# A nanobody against a Nocardiaceae HEPN domain protein, change by change

The target is the SAV-6107-like HEPN domain-containing protein from Nocardiaceae.

Target sequence: MQAAGERDPRERFRTAYLAALRGAGAVIALTGADNAPRARSRNAWVLMQGAAPEFTMWADYFSSRSELRAALEAGLDRDVDDDEADEFSSRVGAFLHDVEDLLSASARLRPAPGWTGGLTG

Starting nanobody, numbered sequentially along the chain: EVQLQASGGGLVQPGGSLRLSCAASGITSGIFATSWYRQAPGKQREVVATIRFLGATEYQDSVEGRFTISRDMAKNTVYLQMNSLKPEDTAVYFCNAEVLGRRRSDYWGQGTQVTVSS

Predicted starting complex, target first:
């Protein structure tokens, strides 16, 4: 099944977007945004920006791509060519790398003995 | 909106070192990433190193371990420390600033010549 998704740039965009959403979830969870914020929004990018203000540029970027994602999810005929899908996938990769760096920095700030969450590394 | 000034090039012997500087002015708060590119005579321009706004770095395989990209936030300046230089590193080096938004916007500095020759 991955072969079809890998050749279709619209599917590559959709798959990359889902990976970005998982990254946002990790940022939200790490900063204690598991809490019940004043939930004016369930938008992952808004929640991520609130949880980690240094990620504001990422939140703005992915928010700007959410209209395209919504159109593709609704089955609308939007052109996404290979270059656009590749560029977006590259941006998601960079974002996930920054998420990993954030998680690693937080692990170094949590030196409690016996904590074995695997974030140290 | 973003203006870049690259400097620090010159002539150096193989094995030598140079430090390039890319000073940014104008509206610099929106810079997502700063990259060094190089273009050797007759060749395509290629990315050498990138530093992103949160500090993550990436390097072309041929320079990793020899080149280090870094920044001074107070001076809005990005540096490329080039050690163990080889004749193959001879090129015009350009810095690039990317502003991230719905559409990518790139800003380029003037090139600075690096020549590695005995």
């Amino acid at each position: 099944m991955q072969a079809a998704g890998e050749r279709d740039p619209r599917e590559r965009f959709r798959t990359a977007y889902l990976a970005a959403l998982r990254g946002a979830g990790a940022v939200i969870a790490l900063t204690g945004a598991d809490n019940a914020p004043r939930a004016r929004s369930r938008n992952a990018w808004v929640l991520m920006q609130g949880a980690a203000p240094e990620f504001t540029m990422w939140a703005d970027y992915f928010s700007s791509r959410s209209e395209l994602r919504a159109a593709l999810e609704a089955g609308l005929d939007r052109d996404v060519d290979d270059d656009e899908a590749d560029e977006f996938s590259s941006r998601v990769g960079a974002f996930l790398h920054d998420v990993e760096d954030l998680l690693s920095a937080s692990a170094r700030l949590r030196p409690a003995p016996g904590w074995t969450g695997g974030l140290t590394g | 909106e973003v203006q870049l000034q690259a400097s620090g090039g010159g002539l150096v012997q193989p094995g030598g070192s140079l430090r390039l500087s890319c000073a940014a002015s104008g509206i610099t708060s929106g810079i997502f990433a700063t990259s060094w590119y190089r273009q050797a005579p007759g060749k395509q321009r290629e990315v050498v190193a990138t530093i992103r706004f949160l500090g993550a770095t990436e390097y072309q395989d041929s320079v990793e371990g020899r080149f280090t990209i870094s920044r001074d936030m107070a001076k809005n300046t990005v540096y490329l420390q080039m050690n163990s230089l080889k004749p193959e590193d001879t090129a015009v080096y350009f810095c690039n600033a990317e502003v991230l938004g719905r559409r990518r916007s790139d800003y380029w500095g003037q090139g600075t010549q690096v020549t590695v020759s005995s």

Nothing here was measured in a lab: every structure and every outcome is a computer prediction.

## Round 1: Ser105→Glu

Ser105, in the binder's CDR3 loop, has no lasting contact with the target. With glutamate there, the design comes out ahead in the prediction and becomes the template, the design on which further changes are made. Glu105 finds no steady partner either, so the contacts do not explain the gain.

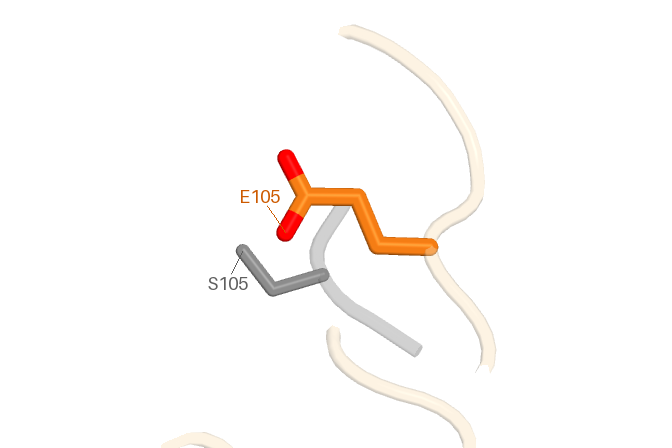
Ser105→Glu, with the old side chain gray and the new one orange; target residues, blue in close-ups, are too distant to appear here. Dashes in these pictures mark polar contacts in a single prediction; the description keeps to bonds found in a majority of the models.

## Round 2: Phe53→His and Val99→Thr

Phe53 in CDR2 rests against the target's Met57 and Trp58, while Val99 in CDR3 grazes the target's Arg91. The prediction puts the pair ahead, and both changes join the template.

His53 keeps the same two partners, and Thr99 adds a backbone hydrogen bond to Arg91. A smaller, more polar ring seems adequate at 53 and the new bond may steady CDR3, but neither change can be credited alone.

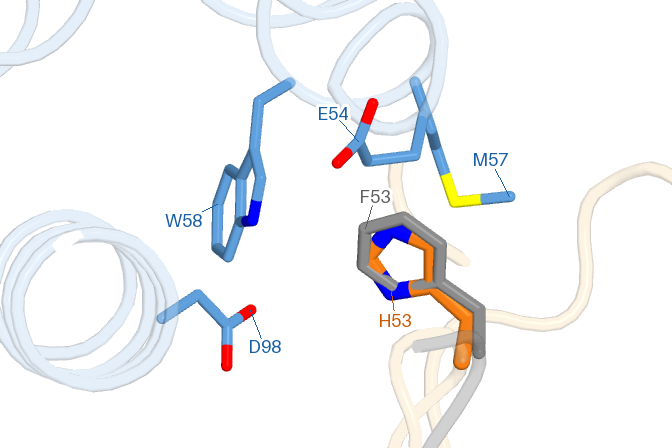
Phe53→His beside the target's Glu54, Met57, Trp58 and Asp98.

## Round 3: Gly30→Glu, Phe32→Thr and Gly101→Lys

In CDR1, Gly30 brushes the target's Met57, and Phe32 lies against its Met57, Trp58 and Arg91. Gly101 in CDR3 just reaches the target's Tyr61. This variant comes out far behind and is dropped. It cannot be placed reliably on the target, so there are no new contacts to read, and any of the changes could be responsible.

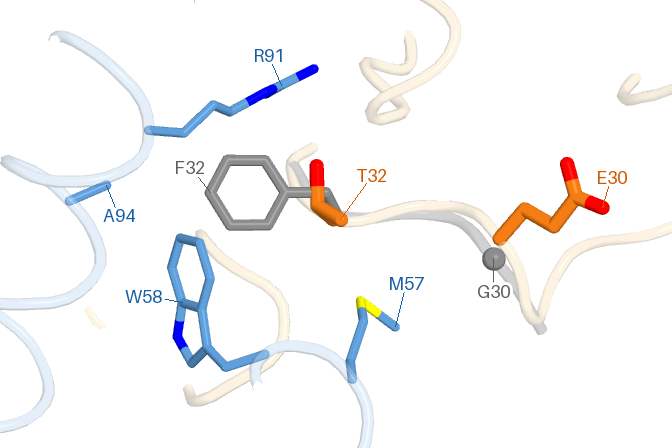
Phe32→Thr and Gly30→Glu, laid onto the template's pose, with target Met57, Trp58, Arg91 and Ala94.

## Round 4: Gly101→Lys

Here only Gly101, at the edge of the target's Tyr61, is replaced. The design comes out about level with the template, which stays in place.

Lys101 also only skims Tyr61. Other contacts shuffle: the binder's Arg102 meets target Ser64, while its Arg52 and Thr99 each lose a hydrogen bond. Lysine appears tolerated, which points to CDR1 as the source of round 3's loss.

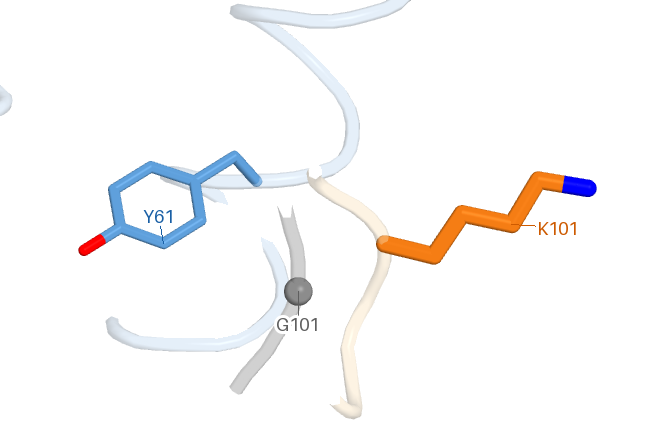
Gly101→Lys next to the target's Tyr61.

## Round 5: Gly30→Glu and Phe32→Thr

The CDR1 changes now come without the lysine, again replacing residues that face the target's Met57 and, for Phe32, Trp58 and Arg91. The pair lands far behind in the prediction and is discarded.

No dependable pose emerges. Threonine is probably too small to cover the greasy surface under the phenylalanine ring, although putting a charge in place of flexible Gly30 could also hurt.

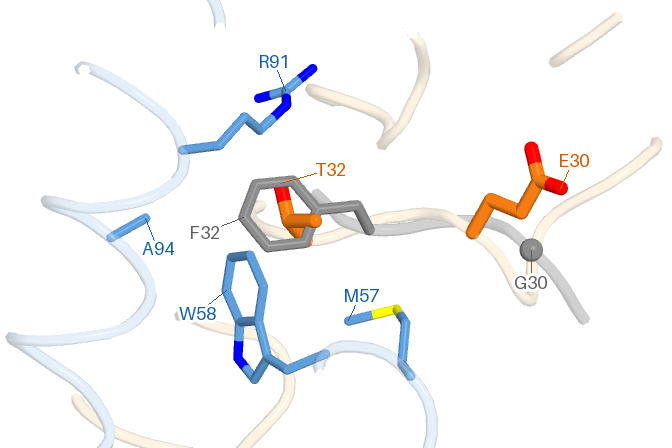
Phe32→Thr and Gly30→Glu near the target's Met57, Trp58, Arg91 and Ala94.

## Round 6: Arg52→His, Arg103→Tyr and Arg104→Trp

Arg52 in CDR2 forms a salt bridge with the target's Asp98, hydrogen bonds to its His97 and Ala94 backbone, and leans on Ala94. In CDR3, Arg103 grazes target Glu87, while Arg104 presses on it, makes a backbone hydrogen bond to it and sits near the like-charged target Arg91.

Replacing all three leaves the design far behind, so the template stands. The model finds no convincing placement. Histidine may be too short to take over from Arg52, or two bulky rings may not fit in CDR3.

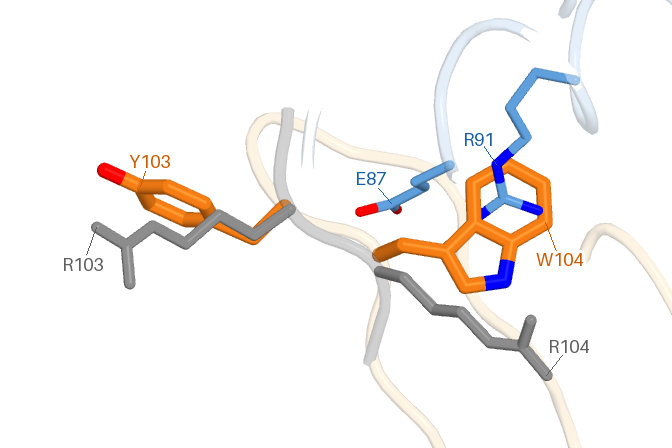
Arg104→Trp and Arg103→Tyr, laid onto the template's pose, with target Glu87 and Arg91.

## Round 7: Ser29→Gly, Leu54→Ile and Arg104→Gln

The binder's Ser29 lightly touches target Met57, and its Leu54 nestles against target Glu54, Phe55 and Asp98. Arg104 lies along target Glu87. Together the changes come out far behind, and none is kept.

With no trustworthy pose, the cause is uncertain. Isoleucine branches closer to the backbone than leucine and may fit poorly, but a looser CDR1 or the glutamine could matter too.

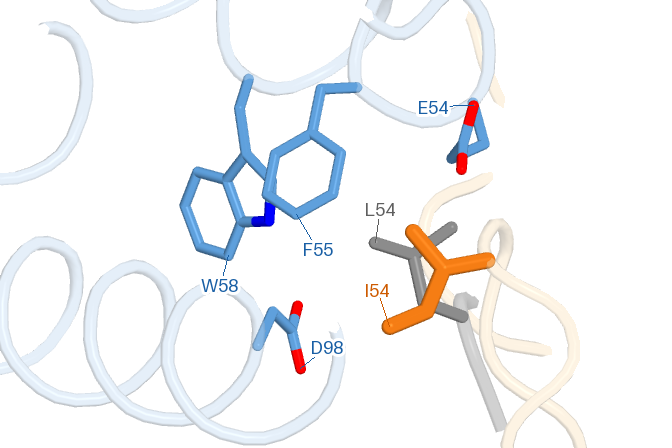
Leu54→Ile with the target's Glu54, Phe55, Trp58 and Asp98.

## Round 8: Gly101→Lys, Arg103→Gly and Arg104→Val

Gly101 and Arg103 make only glancing contact with the target's Tyr61 and Glu87, respectively. Arg104 holds Glu87 but brings a positive charge close to target Arg91. The combination comes out ahead in the prediction and is the new template.

Lys101 and Val104 now make backbone hydrogen bonds to Arg91, and Gly103 makes one to Glu87. Elsewhere, binder Glu58 replaces Arg52 as the hydrogen bond partner of target His97, Phe32 reaches target Ala94, and His53 leaves target Trp58. Removing the repulsion plausibly lets the CDR3 backbone close around Arg91. Since lysine alone made little difference, the arginine replacements probably contribute, though their shares are unknown.

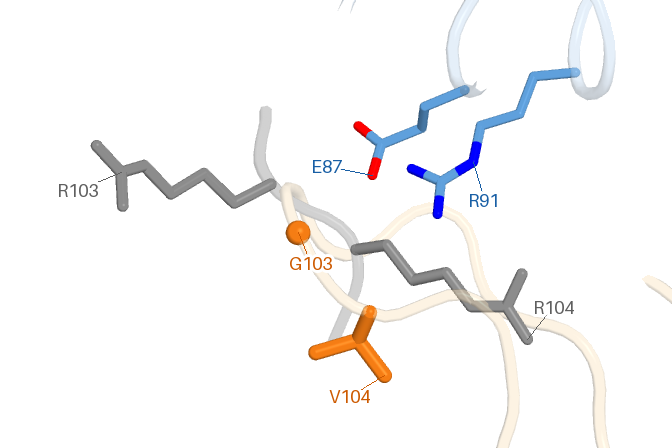
Arg104→Val and Arg103→Gly beside the target's Glu87 and Arg91.

## Round 9: Leu54→Asn

The binder's Leu54 sits against target Glu54, Phe55 and Asp98. Asparagine sends the design far behind, and leucine stays. The variant has no reliable pose. Because the two side chains are similar in size, the likely problem is polarity: an amide is costly to pull out of water and a poor partner for the Phe55 ring.

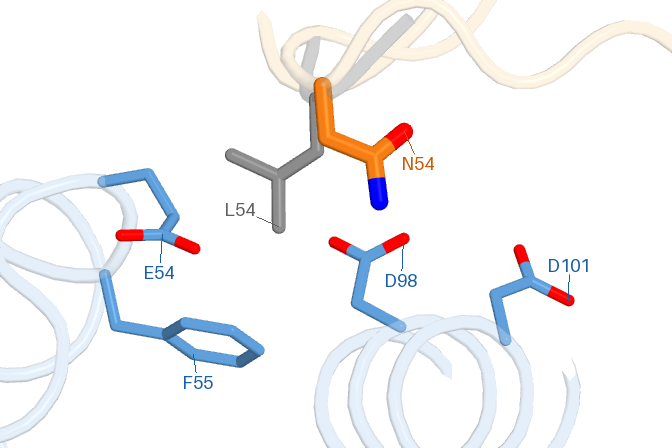
Leu54→Asn, laid onto the template's pose, with target Glu54, Phe55, Asp98 and Asp101.

## Round 10: Arg52→Tyr

In the template, Arg52 pairs with the target's Asp98, rests on its His97 and hydrogen bonds to its Ala94 backbone. Tyrosine finishes roughly even in the prediction and is not adopted.

The pose shifts, with Tyr52 lying against target Trp58, Arg91 and Ala94, and binder Phe32 reaching target Tyr61. New packing seems to offset the lost polar contacts, so the salt bridge is not the only way to use this position.

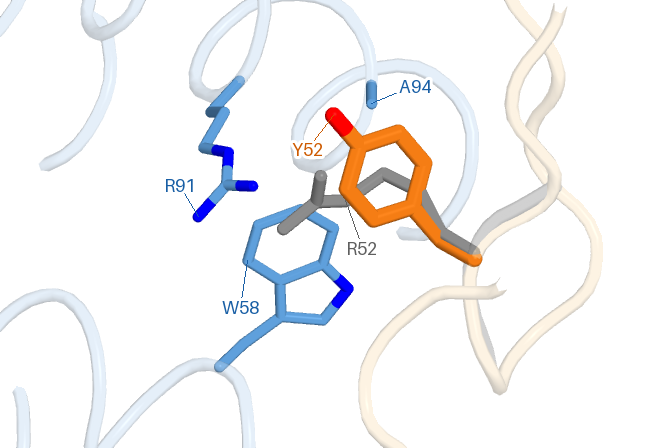
Arg52→Tyr, with the old binder laid onto the new pose, near target Trp58, Arg91 and Ala94.

## Round 11: Leu100→Asn

Leu100 in CDR3 is tucked among the target's Met57, Trp58, Tyr61 and Arg91, with a backbone hydrogen bond to the last. The change comes out far behind and is set aside.

Asn100 retains only a faint contact with Tyr61, and binder Arg52 loses its bond to target Ala94. This largely hydrophobic hollow apparently offers little to a polar amide.

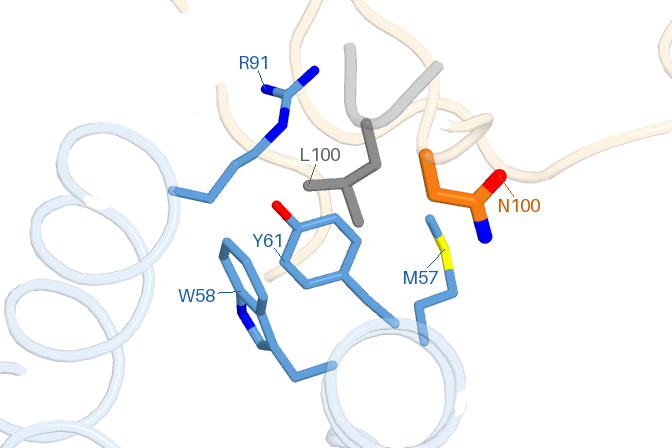
Leu100→Asn among the target's Met57, Trp58, Tyr61 and Arg91.

## Round 12: Arg52→Lys

This change keeps the positive charge of Arg52, which engages target Ala94, His97 and Asp98. The prediction places it far behind, so arginine remains.

Lys52 scarcely reaches His97 and Asp98, and binder Leu100 loses its backbone bond to target Arg91. Given that neutral tyrosine holds level, a broad, flat group that can pack against the target may matter more here than charge.

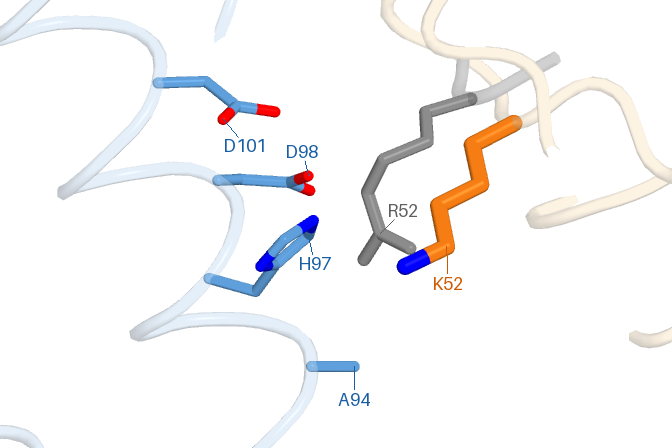
Arg52→Lys with the target's Ala94, His97, Asp98 and Asp101.

## Round 13: Leu100→Val

Leu100 gives way to a smaller hydrophobic residue in the hollow formed by target Met57, Trp58, Tyr61 and Arg91. Valine falls far behind, leaving the template unchanged. No credible pose is found. Taken with the asparagine result, this suggests that the site needs leucine's reach and shape as well as its nonpolar character.

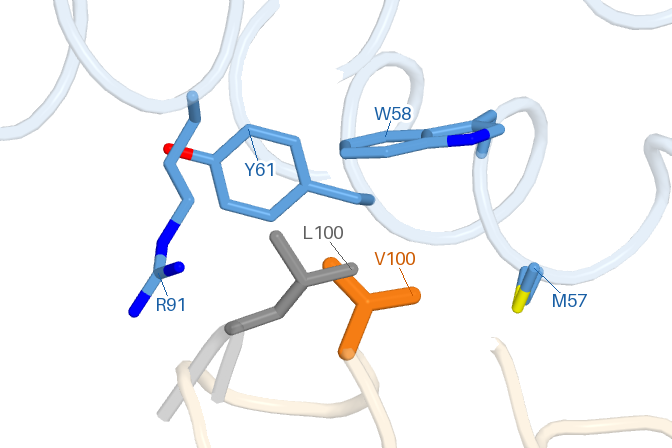
Leu100→Val with the target's Met57, Trp58, Tyr61 and Arg91.

## Round 14: Thr99→Ala and Arg102→Leu

Thr99 makes a backbone hydrogen bond to target Arg91. Arg102 forms a salt bridge with target Glu84, though it also lies near the target's positive Arg65. The pair comes out far behind in the prediction and is not kept.

The complex is too uncertain to inspect. Losing the salt bridge is a plausible cause, since alanine could still bond through its backbone, but the two changes are not separated here.

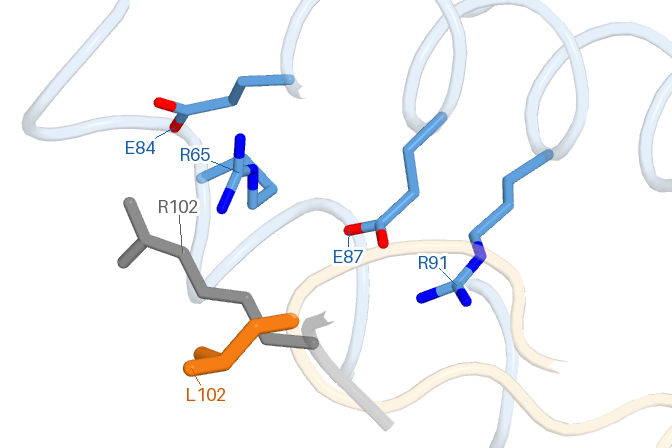
Arg102→Leu, laid onto the template's pose, with target Arg65, Glu84, Glu87 and Arg91.

## Round 15: Arg102→Gly

Only Arg102, the partner of target Glu84, changes this time. The design ends up far behind, and the template keeps its arginine.

Gly102 has no stable contact with the target, and binder Glu58 loses its bond to target His97. The salt bridge seems to outweigh any repulsion from target Arg65, although glycine may also make the loop too floppy.

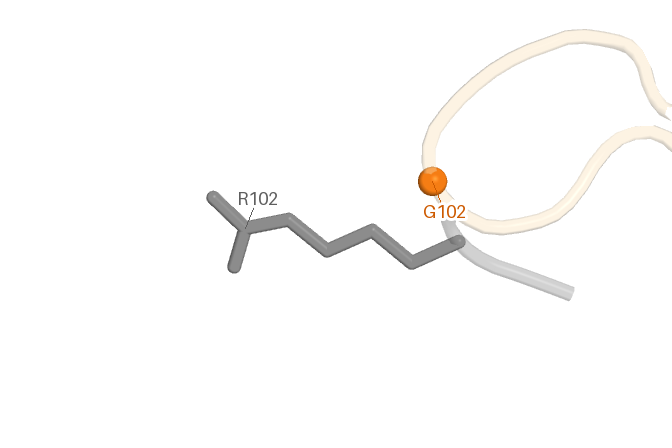
Arg102→Gly, with the old binder laid onto the new pose and no target residue near enough to draw.

## Round 16: His53→Phe and Gly103→Arg

Both changes restore starting residues. His53 currently touches target Met57, and Gly103 bonds through its backbone to target Glu87. The variant comes out behind, so neither is carried forward.

Phe53 regains target Trp58, but Arg103 merely grazes Glu87, without the hydrogen bond. Glycine may permit a loop shape that arginine disfavors, though a cost from phenylalanine cannot be excluded.

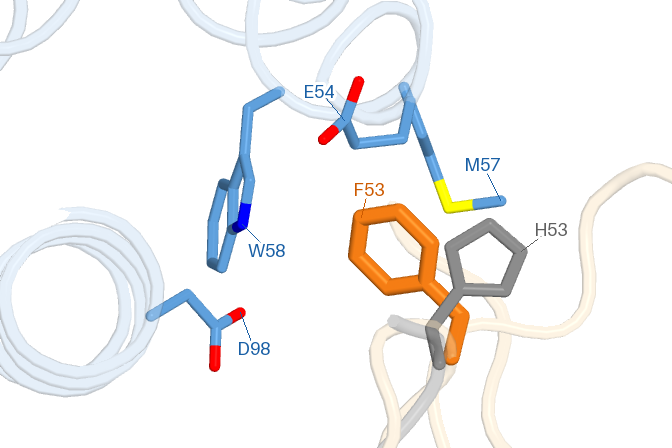
His53→Phe near the target's Glu54, Met57, Trp58 and Asp98.

## Round 17: Arg52→Lys, Leu100→Asp and Gly103→Pro

Arg52 holds target Ala94, His97 and Asp98, Leu100 fills the hollow by target Trp58, and Gly103 bonds to target Glu87. In the prediction this trio trails far behind, and the template is retained.

There is no reliable pose, but each change is suspect. Lysine at 52 already fares badly alone, aspartate brings a charge to a hydrophobic site, and proline stiffens the backbone and removes its hydrogen bond donor.

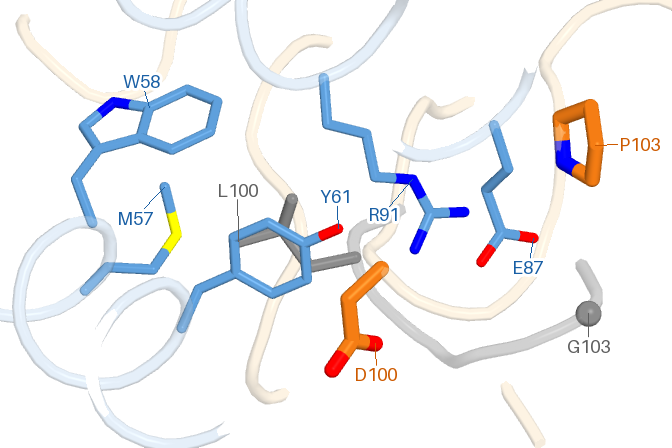
Leu100→Asp and Gly103→Pro, laid onto the template's pose, with target Met57, Trp58, Tyr61, Glu87 and Arg91.

## The resulting design

The best design is the template from round 8, which comes out far ahead of the start and has a confidently predicted interface. It carries Phe53→His, Val99→Thr, Gly101→Lys, Arg103→Gly, Arg104→Val and Ser105→Glu.

Final sequence: EVQLQASGGGLVQPGGSLRLSCAASGITSGIFATSWYRQAPGKQREVVATIRHLGATEYQDSVEGRFTISRDMAKNTVYLQMNSLKPEDTAVYFCNAETLKRGVEDYWGQGTQVTVSS

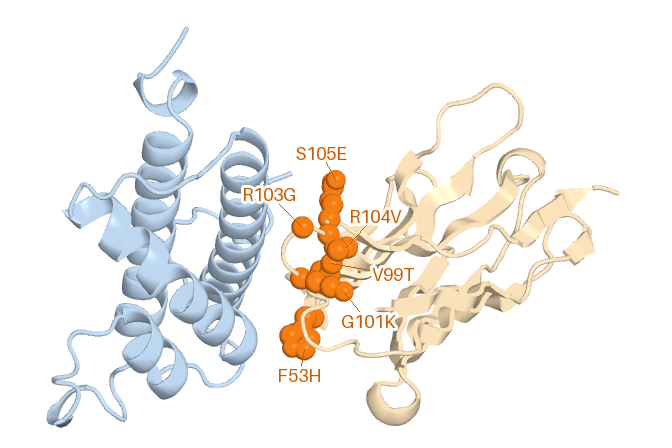
The whole final complex, with the target pale blue, the binder pale orange and side chains that differ from the start as orange spheres.

## What this target wants from a binder

The predictions favor well-fitted hydrophobic side chains at two sites: binder Leu100 among target Met57, Trp58, Tyr61 and Arg91, and binder Leu54 against target Phe55. The binder's Phe32 ring probably helps cover Met57 and Trp58, though it is only ever changed along with Gly30.

Around this core, they favor binder Arg102 opposite target Glu84, and a large, flat-ended side chain at binder position 52: arginine reaching target Asp98, or tyrosine in a shifted pose. They also favor a CDR3 whose backbone hydrogen bonds to target Arg91 and Glu87, as it does with Thr99, Lys101, Gly103 and Val104 together.

The clearest things to avoid, by these predictions, are asparagine at binder position 54 or 100, the shorter valine at 100, lysine at 52 and loss of the arginine at 102. Keeping a residue's charge or hydrophobicity is not enough to preserve predicted binding when its shape no longer suits the site.